Side chains at the interface of a minibinder and phosphoglycolate phosphatase

The target, phosphoglycolate phosphatase from Actinomycetes: MRSATPAGHAELEDYVRPVNPDHFWSTYEEFRPAYDAGHLSDSQYWGRIRALTDLAPFDVSQAVELDTEHLLEADEEMVDLVLRFIGEGHSVGILSNVPAALGAKVRASQPWLEECAAVTLSCDIGVAKPDPEAYHVAVDALGAQAKDTYFFDDRPDFVAGAQRVGLNAHLFTGPDSVRF

The starting minibinder, 65 residues long: LNEDDLYNVRKYIKTKDGFLTAEYFEDLTAKEVEEVVEQAKKEGAMVYVVPKDGDPPDISRYKFL

The site took in a target strand containing Ala118 and Val119, helical residues Arg107, Asp124 and Ile125, and a helix face running from Pro132 to Ala141. The binder met this surface with its strands and adjoining loops. All structures and binding outcomes here were predicted by a computer model, and none was measured in an experiment. Each mutant was made from the best design so far, the current lead, and compared with it.

The first edit, p.Leu20Glu in the binder's second strand, ranked far worse. Leu20 had rested against the target's Thr120, Ile125 and Ala141, whereas the mutant could not be placed reliably on the target. Burying a carboxylate in that mostly nonpolar patch was probably too costly.

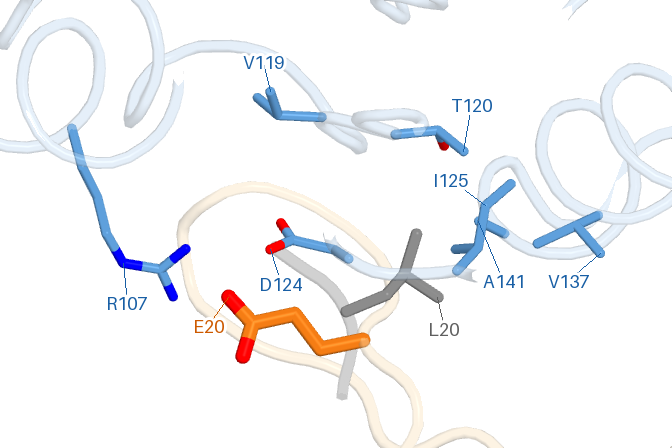
The p.Leu20Glu mutant laid onto the earlier pose, with the old side chain gray, the new one orange and target residues, including Thr120, Ile125 and Ala141, blue. Here and below, any dashes link polar atoms that lie close in one sampled model; the text follows the consensus of the predictions, so the two can differ.

With p.Arg61Lys, in the binder's fourth strand, predicted affinity was about the same, and the starting design remained the current lead. Neither side chain kept a stable contact with the target, and the positive charge was conserved.

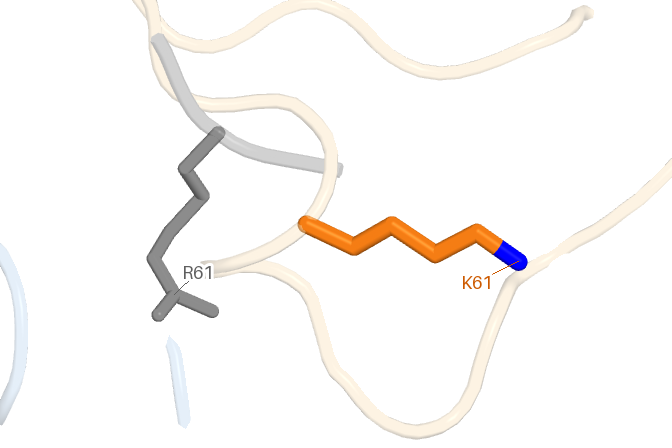
The p.Arg61Lys edit, with the old binder laid onto the new pose.

The loop edit p.Pro57Tyr ranked better and was carried forward. Neither proline nor tyrosine touched the target consistently, so contacts at this position did not explain the gain. Elsewhere, the binder's Arg61 gained a salt bridge to target Asp140, and its Leu65 settled against target Ala141. The benefit may have been indirect at this stage.

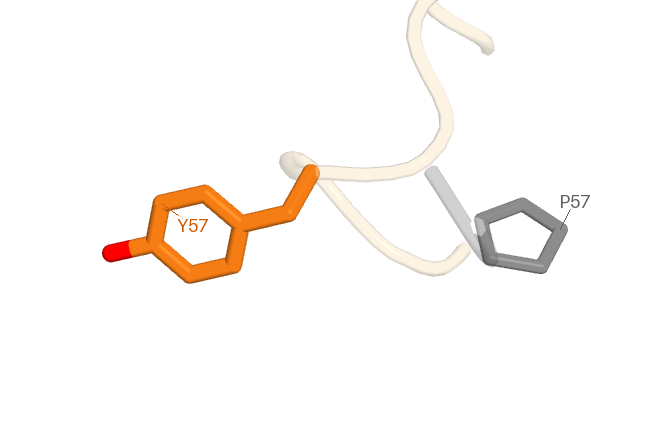
The p.Pro57Tyr edit, with the earlier binder superimposed on the new pose.

In the binder's second strand, p.Thr21Leu came out far ahead in the prediction and became the current lead. Thr21 had only grazed target Asp124. Leu21 formed a backbone-to-backbone hydrogen bond with that residue and packed against target Ile125. Leucine cannot hydrogen-bond through its side chain, but its nonpolar packing plausibly held the strand where the main chains could pair.

The pose also shifted. Binder Arg10 reached target Val127, and binder Asp17 gained packing and a main-chain hydrogen bond with target Val119, while binder Lys14 let go of the target's Ala117, Ala118 and Ala141. The gain may therefore have reflected the whole rearrangement.

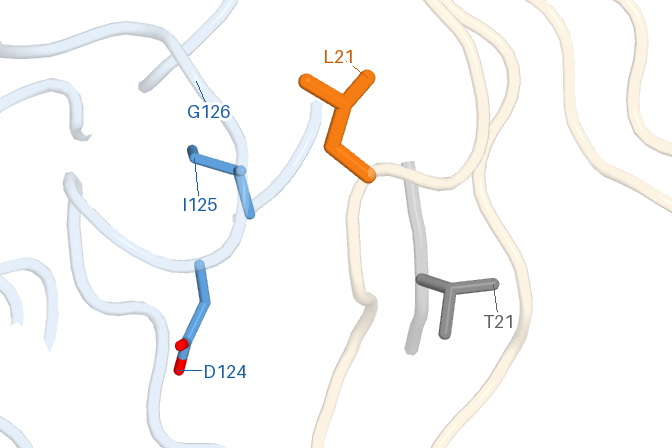
The p.Thr21Leu edit beside target Asp124, Ile125 and Gly126, with the old binder laid onto the new pose.

Predicted affinity was lower for p.Asp17Glu, in the loop between the binder's first and second strands. Asp17 had combined a salt bridge to target Arg107 with its hold on target Val119. Glu17 lay against Arg107 and hydrogen-bonded to it through its own backbone, but the salt bridge and the Val119 contacts were gone. The charge was unchanged, so the extra methylene probably spoiled the geometry.

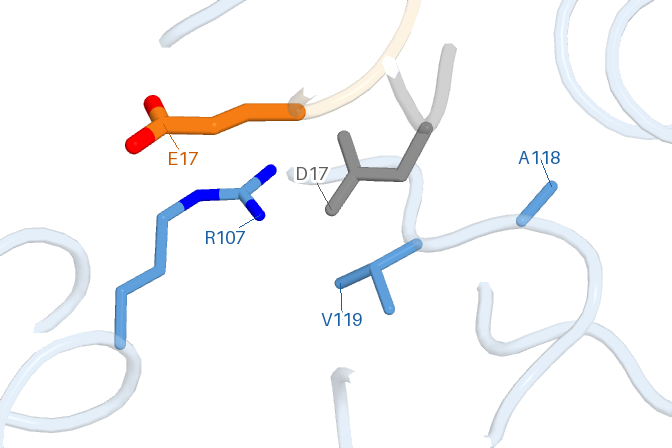
The p.Asp17Glu edit with target Arg107, Ala118 and Val119.

The fourth-strand mutant p.Arg61Tyr ranked far worse. In the current lead, Arg61 lay against target His136 and formed a salt bridge with target Asp140. Tyrosine kept the packing and added a hydrogen bond to His136, but lost the bridge. On this mutant alone, either the missing charge or the rigid ring could have been responsible.

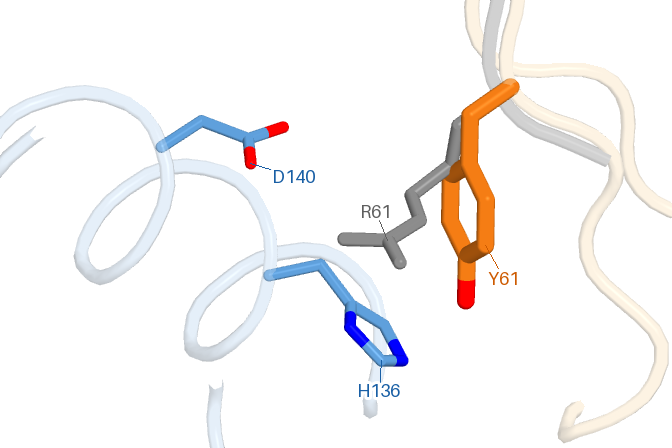
The p.Arg61Tyr edit with target His136 and Asp140.

At the same position, p.Arg61Met came out about level with the current lead and was not adopted. Methionine also lost the bridge to target Asp140 while staying against target His136. This suggested that the bridge was dispensable, and that tyrosine had suffered from putting a bulky ring where a slender, flexible chain fitted.

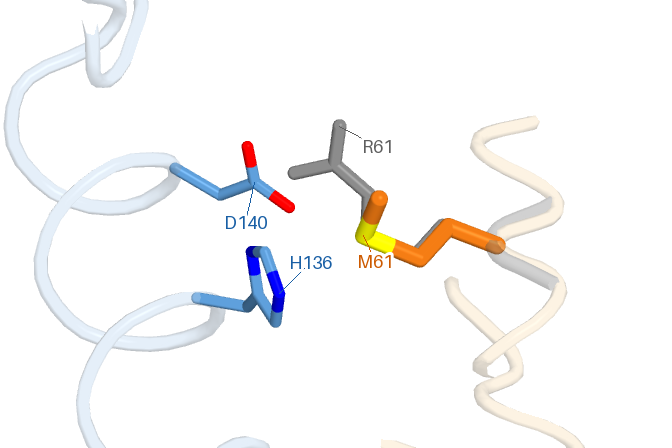
Target His136 and Asp140 beside the p.Arg61Met edit.

Restoring the original loop residue with p.Tyr57Pro left the design far behind in the prediction. In the current lead's shifted pose, Tyr57 packed against the target's Pro132, Arg164 and Val165, whereas proline only brushed Pro132. A side chain with no stable contact when it was introduced had thus become part of the interface, probably because its ring could span a surface beyond proline's reach.

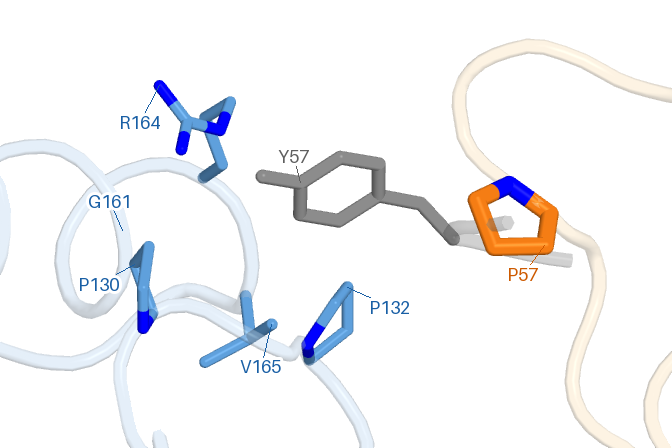
The p.Tyr57Pro edit with target residues including Pro132, Arg164 and Val165.

The p.Tyr57Trp mutant ranked worse. Tryptophan kept tyrosine's packing partners and added target Gly161, while binder Tyr12 gained packing against target Glu133. The added contacts did not account for the decline, though the larger indole may have fitted this surface less comfortably.

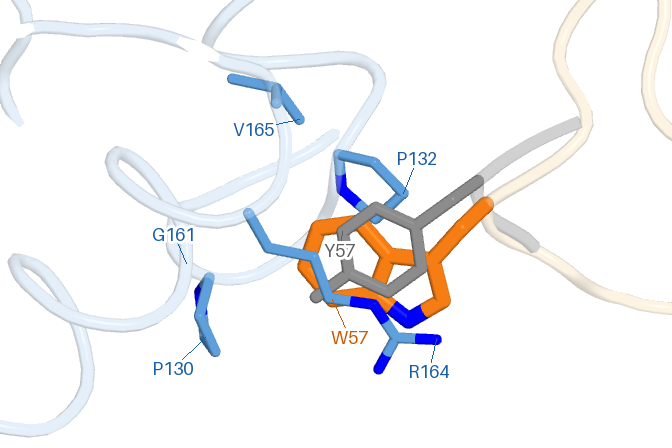
The p.Tyr57Trp edit with target Pro130, Pro132, Gly161, Arg164 and Val165.

Back in the loop after the binder's first strand, p.Asp17Val lowered predicted affinity. Valine touched target Arg107 but could not pair with its charge, and aspartate's backbone bond and packing with target Val119 disappeared. Nonpolar contact seemed a poor substitute for those interactions.

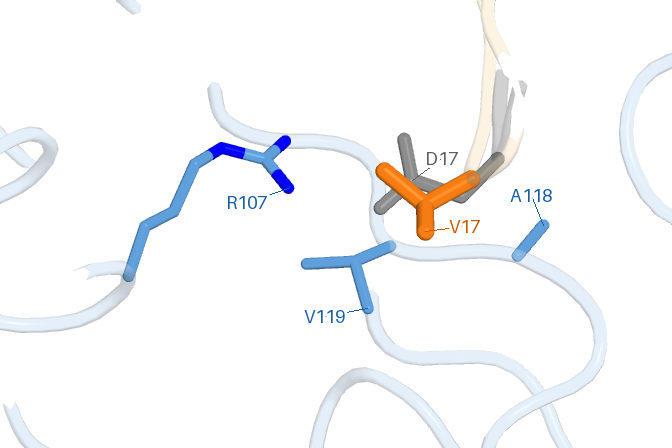
The p.Asp17Val edit beside target Arg107, Ala118 and Val119.

The p.Asp17Pro edit ranked far worse. Proline retained the main-chain bond to target Val119 and packed against both it and Ala118, but the salt bridge to target Arg107 was lost. Binder Arg10 also stopped packing against target Glu133. Proline's restricted backbone may have added loop strain to the cost of losing the charge.

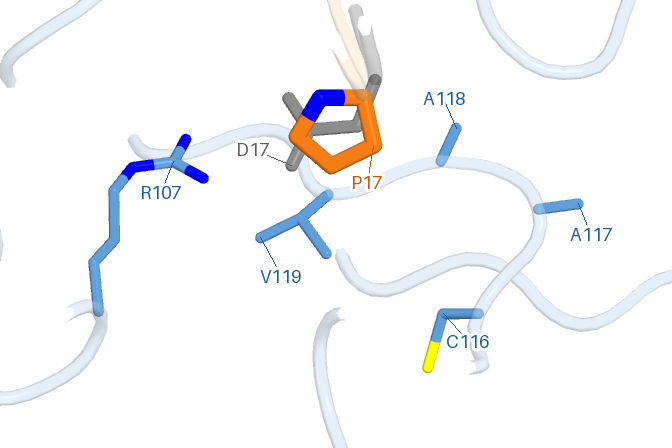
The p.Asp17Pro edit with target Arg107 and the stretch from Cys116 to Val119.

With p.Asp17Tyr, the design came out behind in the prediction. The ring leaned on target Arg107 and the backbone bond to target Val119 survived, but the salt bridge and Val119 packing did not. Binder Arg10 again lost its packing against target Glu133. Every replacement for Asp17 had given up the bridge to Arg107, making that the likeliest shared cause.

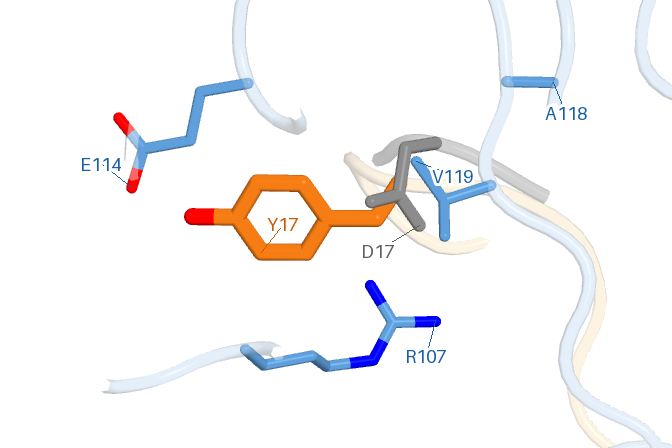
The p.Asp17Tyr edit with target Arg107, Glu114, Ala118 and Val119.

Predicted affinity was far lower for p.Ile59Arg, in the loop before the binder's fourth strand. Ile59 had sat against the target's Pro132 and Glu133, but arginine found no lasting partner, despite the nearby glutamate. Binder Tyr62 took over that patch, and binder Tyr57 gained a hydrogen bond to the backbone of target Pro130. Meanwhile, the binder's Met46 and Lys63 lost packing against target Asp140, as did its Arg61 against target His136. The compact isoleucine probably helped seat this whole side of the binder.

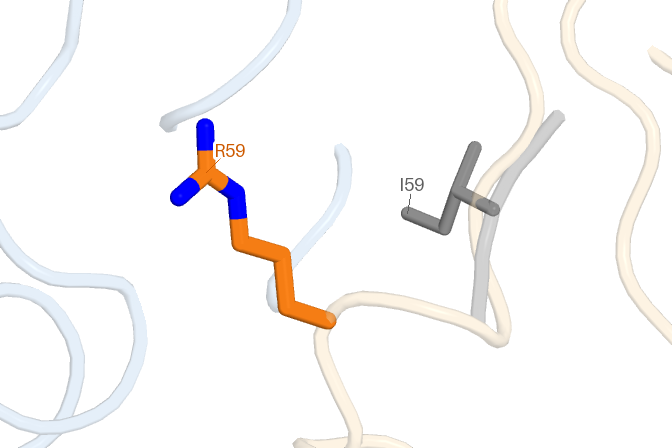
The p.Ile59Arg edit, with the old binder overlaid on the new pose.

In the binder's first strand, p.Tyr12Lys ranked far worse. Tyr12 had packed against the target's Ile125 and Val137 while hydrogen-bonding to Glu133 and the Ile125 backbone. The lysine mutant yielded no trustworthy binding pose. Lysine could in principle pair with glutamate, but it apparently could not replace a ring that offered both a nonpolar face and a polar tip.

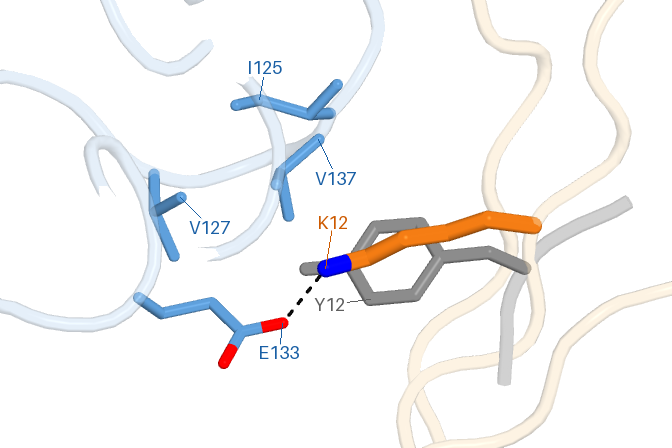
The p.Tyr12Lys edit with target Ile125, Val127, Glu133 and Val137.

The second-strand edit p.Leu21Asp came out far behind in the prediction. Leucine's backbone bond to target Asp124 and its packing against Ile125 vanished, and aspartate made no persistent contact. The pose shifted, with binder Lys14 regaining the target's Ala117, Ala118 and Ala141, binder Arg10 leaving target Val127, and binder Asp17 leaving target Val119. This reversed the changes seen with p.Thr21Leu, supporting the inference that a nonpolar side chain here set the pose.

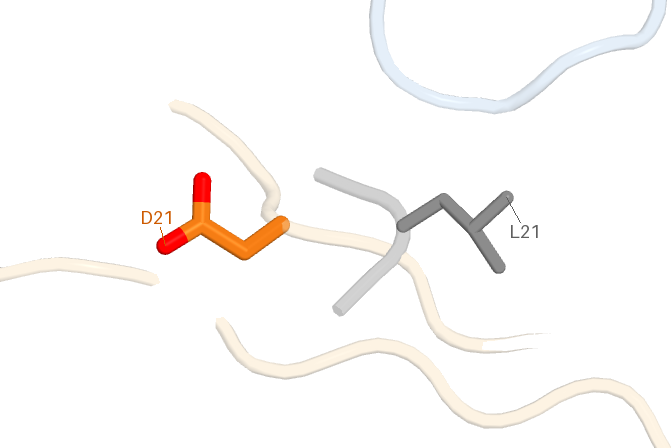
The p.Leu21Asp edit, with the earlier binder laid onto the new pose.

The best design overall carried p.Pro57Tyr and p.Thr21Leu. It ranked far better than the start, and its interface was predicted with confidence.

Its sequence: LNEDDLYNVRKYIKTKDGFLLAEYFEDLTAKEVEEVVEQAKKEGAMVYVVPKDGDPYDISRYKFL

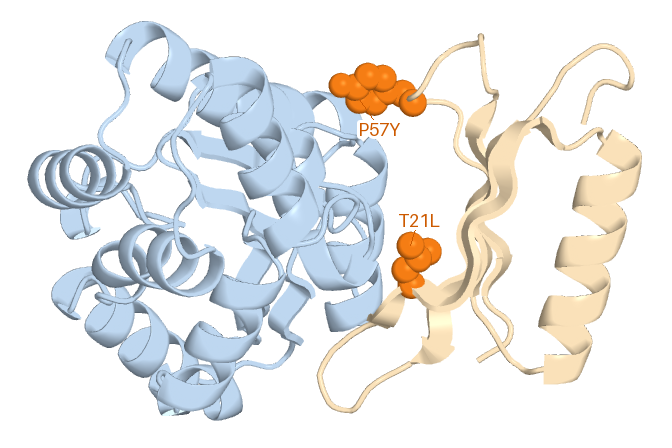
The whole final complex, with the target pale blue, the binder pale orange and the side chains that differ from the start, Leu21 and Tyr57, as orange spheres.

Against this target, the predictions favored a binder with leucine at 21 and tyrosine at 12, both packed against target Ile125, and a short acidic side chain, aspartate, at 17 to pair with target Arg107. Around target Pro132, they favored tyrosine at binder position 57 and the nonpolar isoleucine at 59. Position 61 accepted a flexible chain against target His136, whether arginine or methionine. The binder's Arg10, Phe19, Met46, Tyr48 and Lys63 also lined the target helix from Glu133 to Ala141, but their preferences went untested.

The predictions argued against the charged replacements tried at binder positions 12, 20, 21 and 59, against proline at 17 or 57, and against tyrosine at 61. Even the conservative enlargements, glutamate at 17 and tryptophan at 57, ranked worse, so side-chain length and shape appeared to matter alongside chemical class.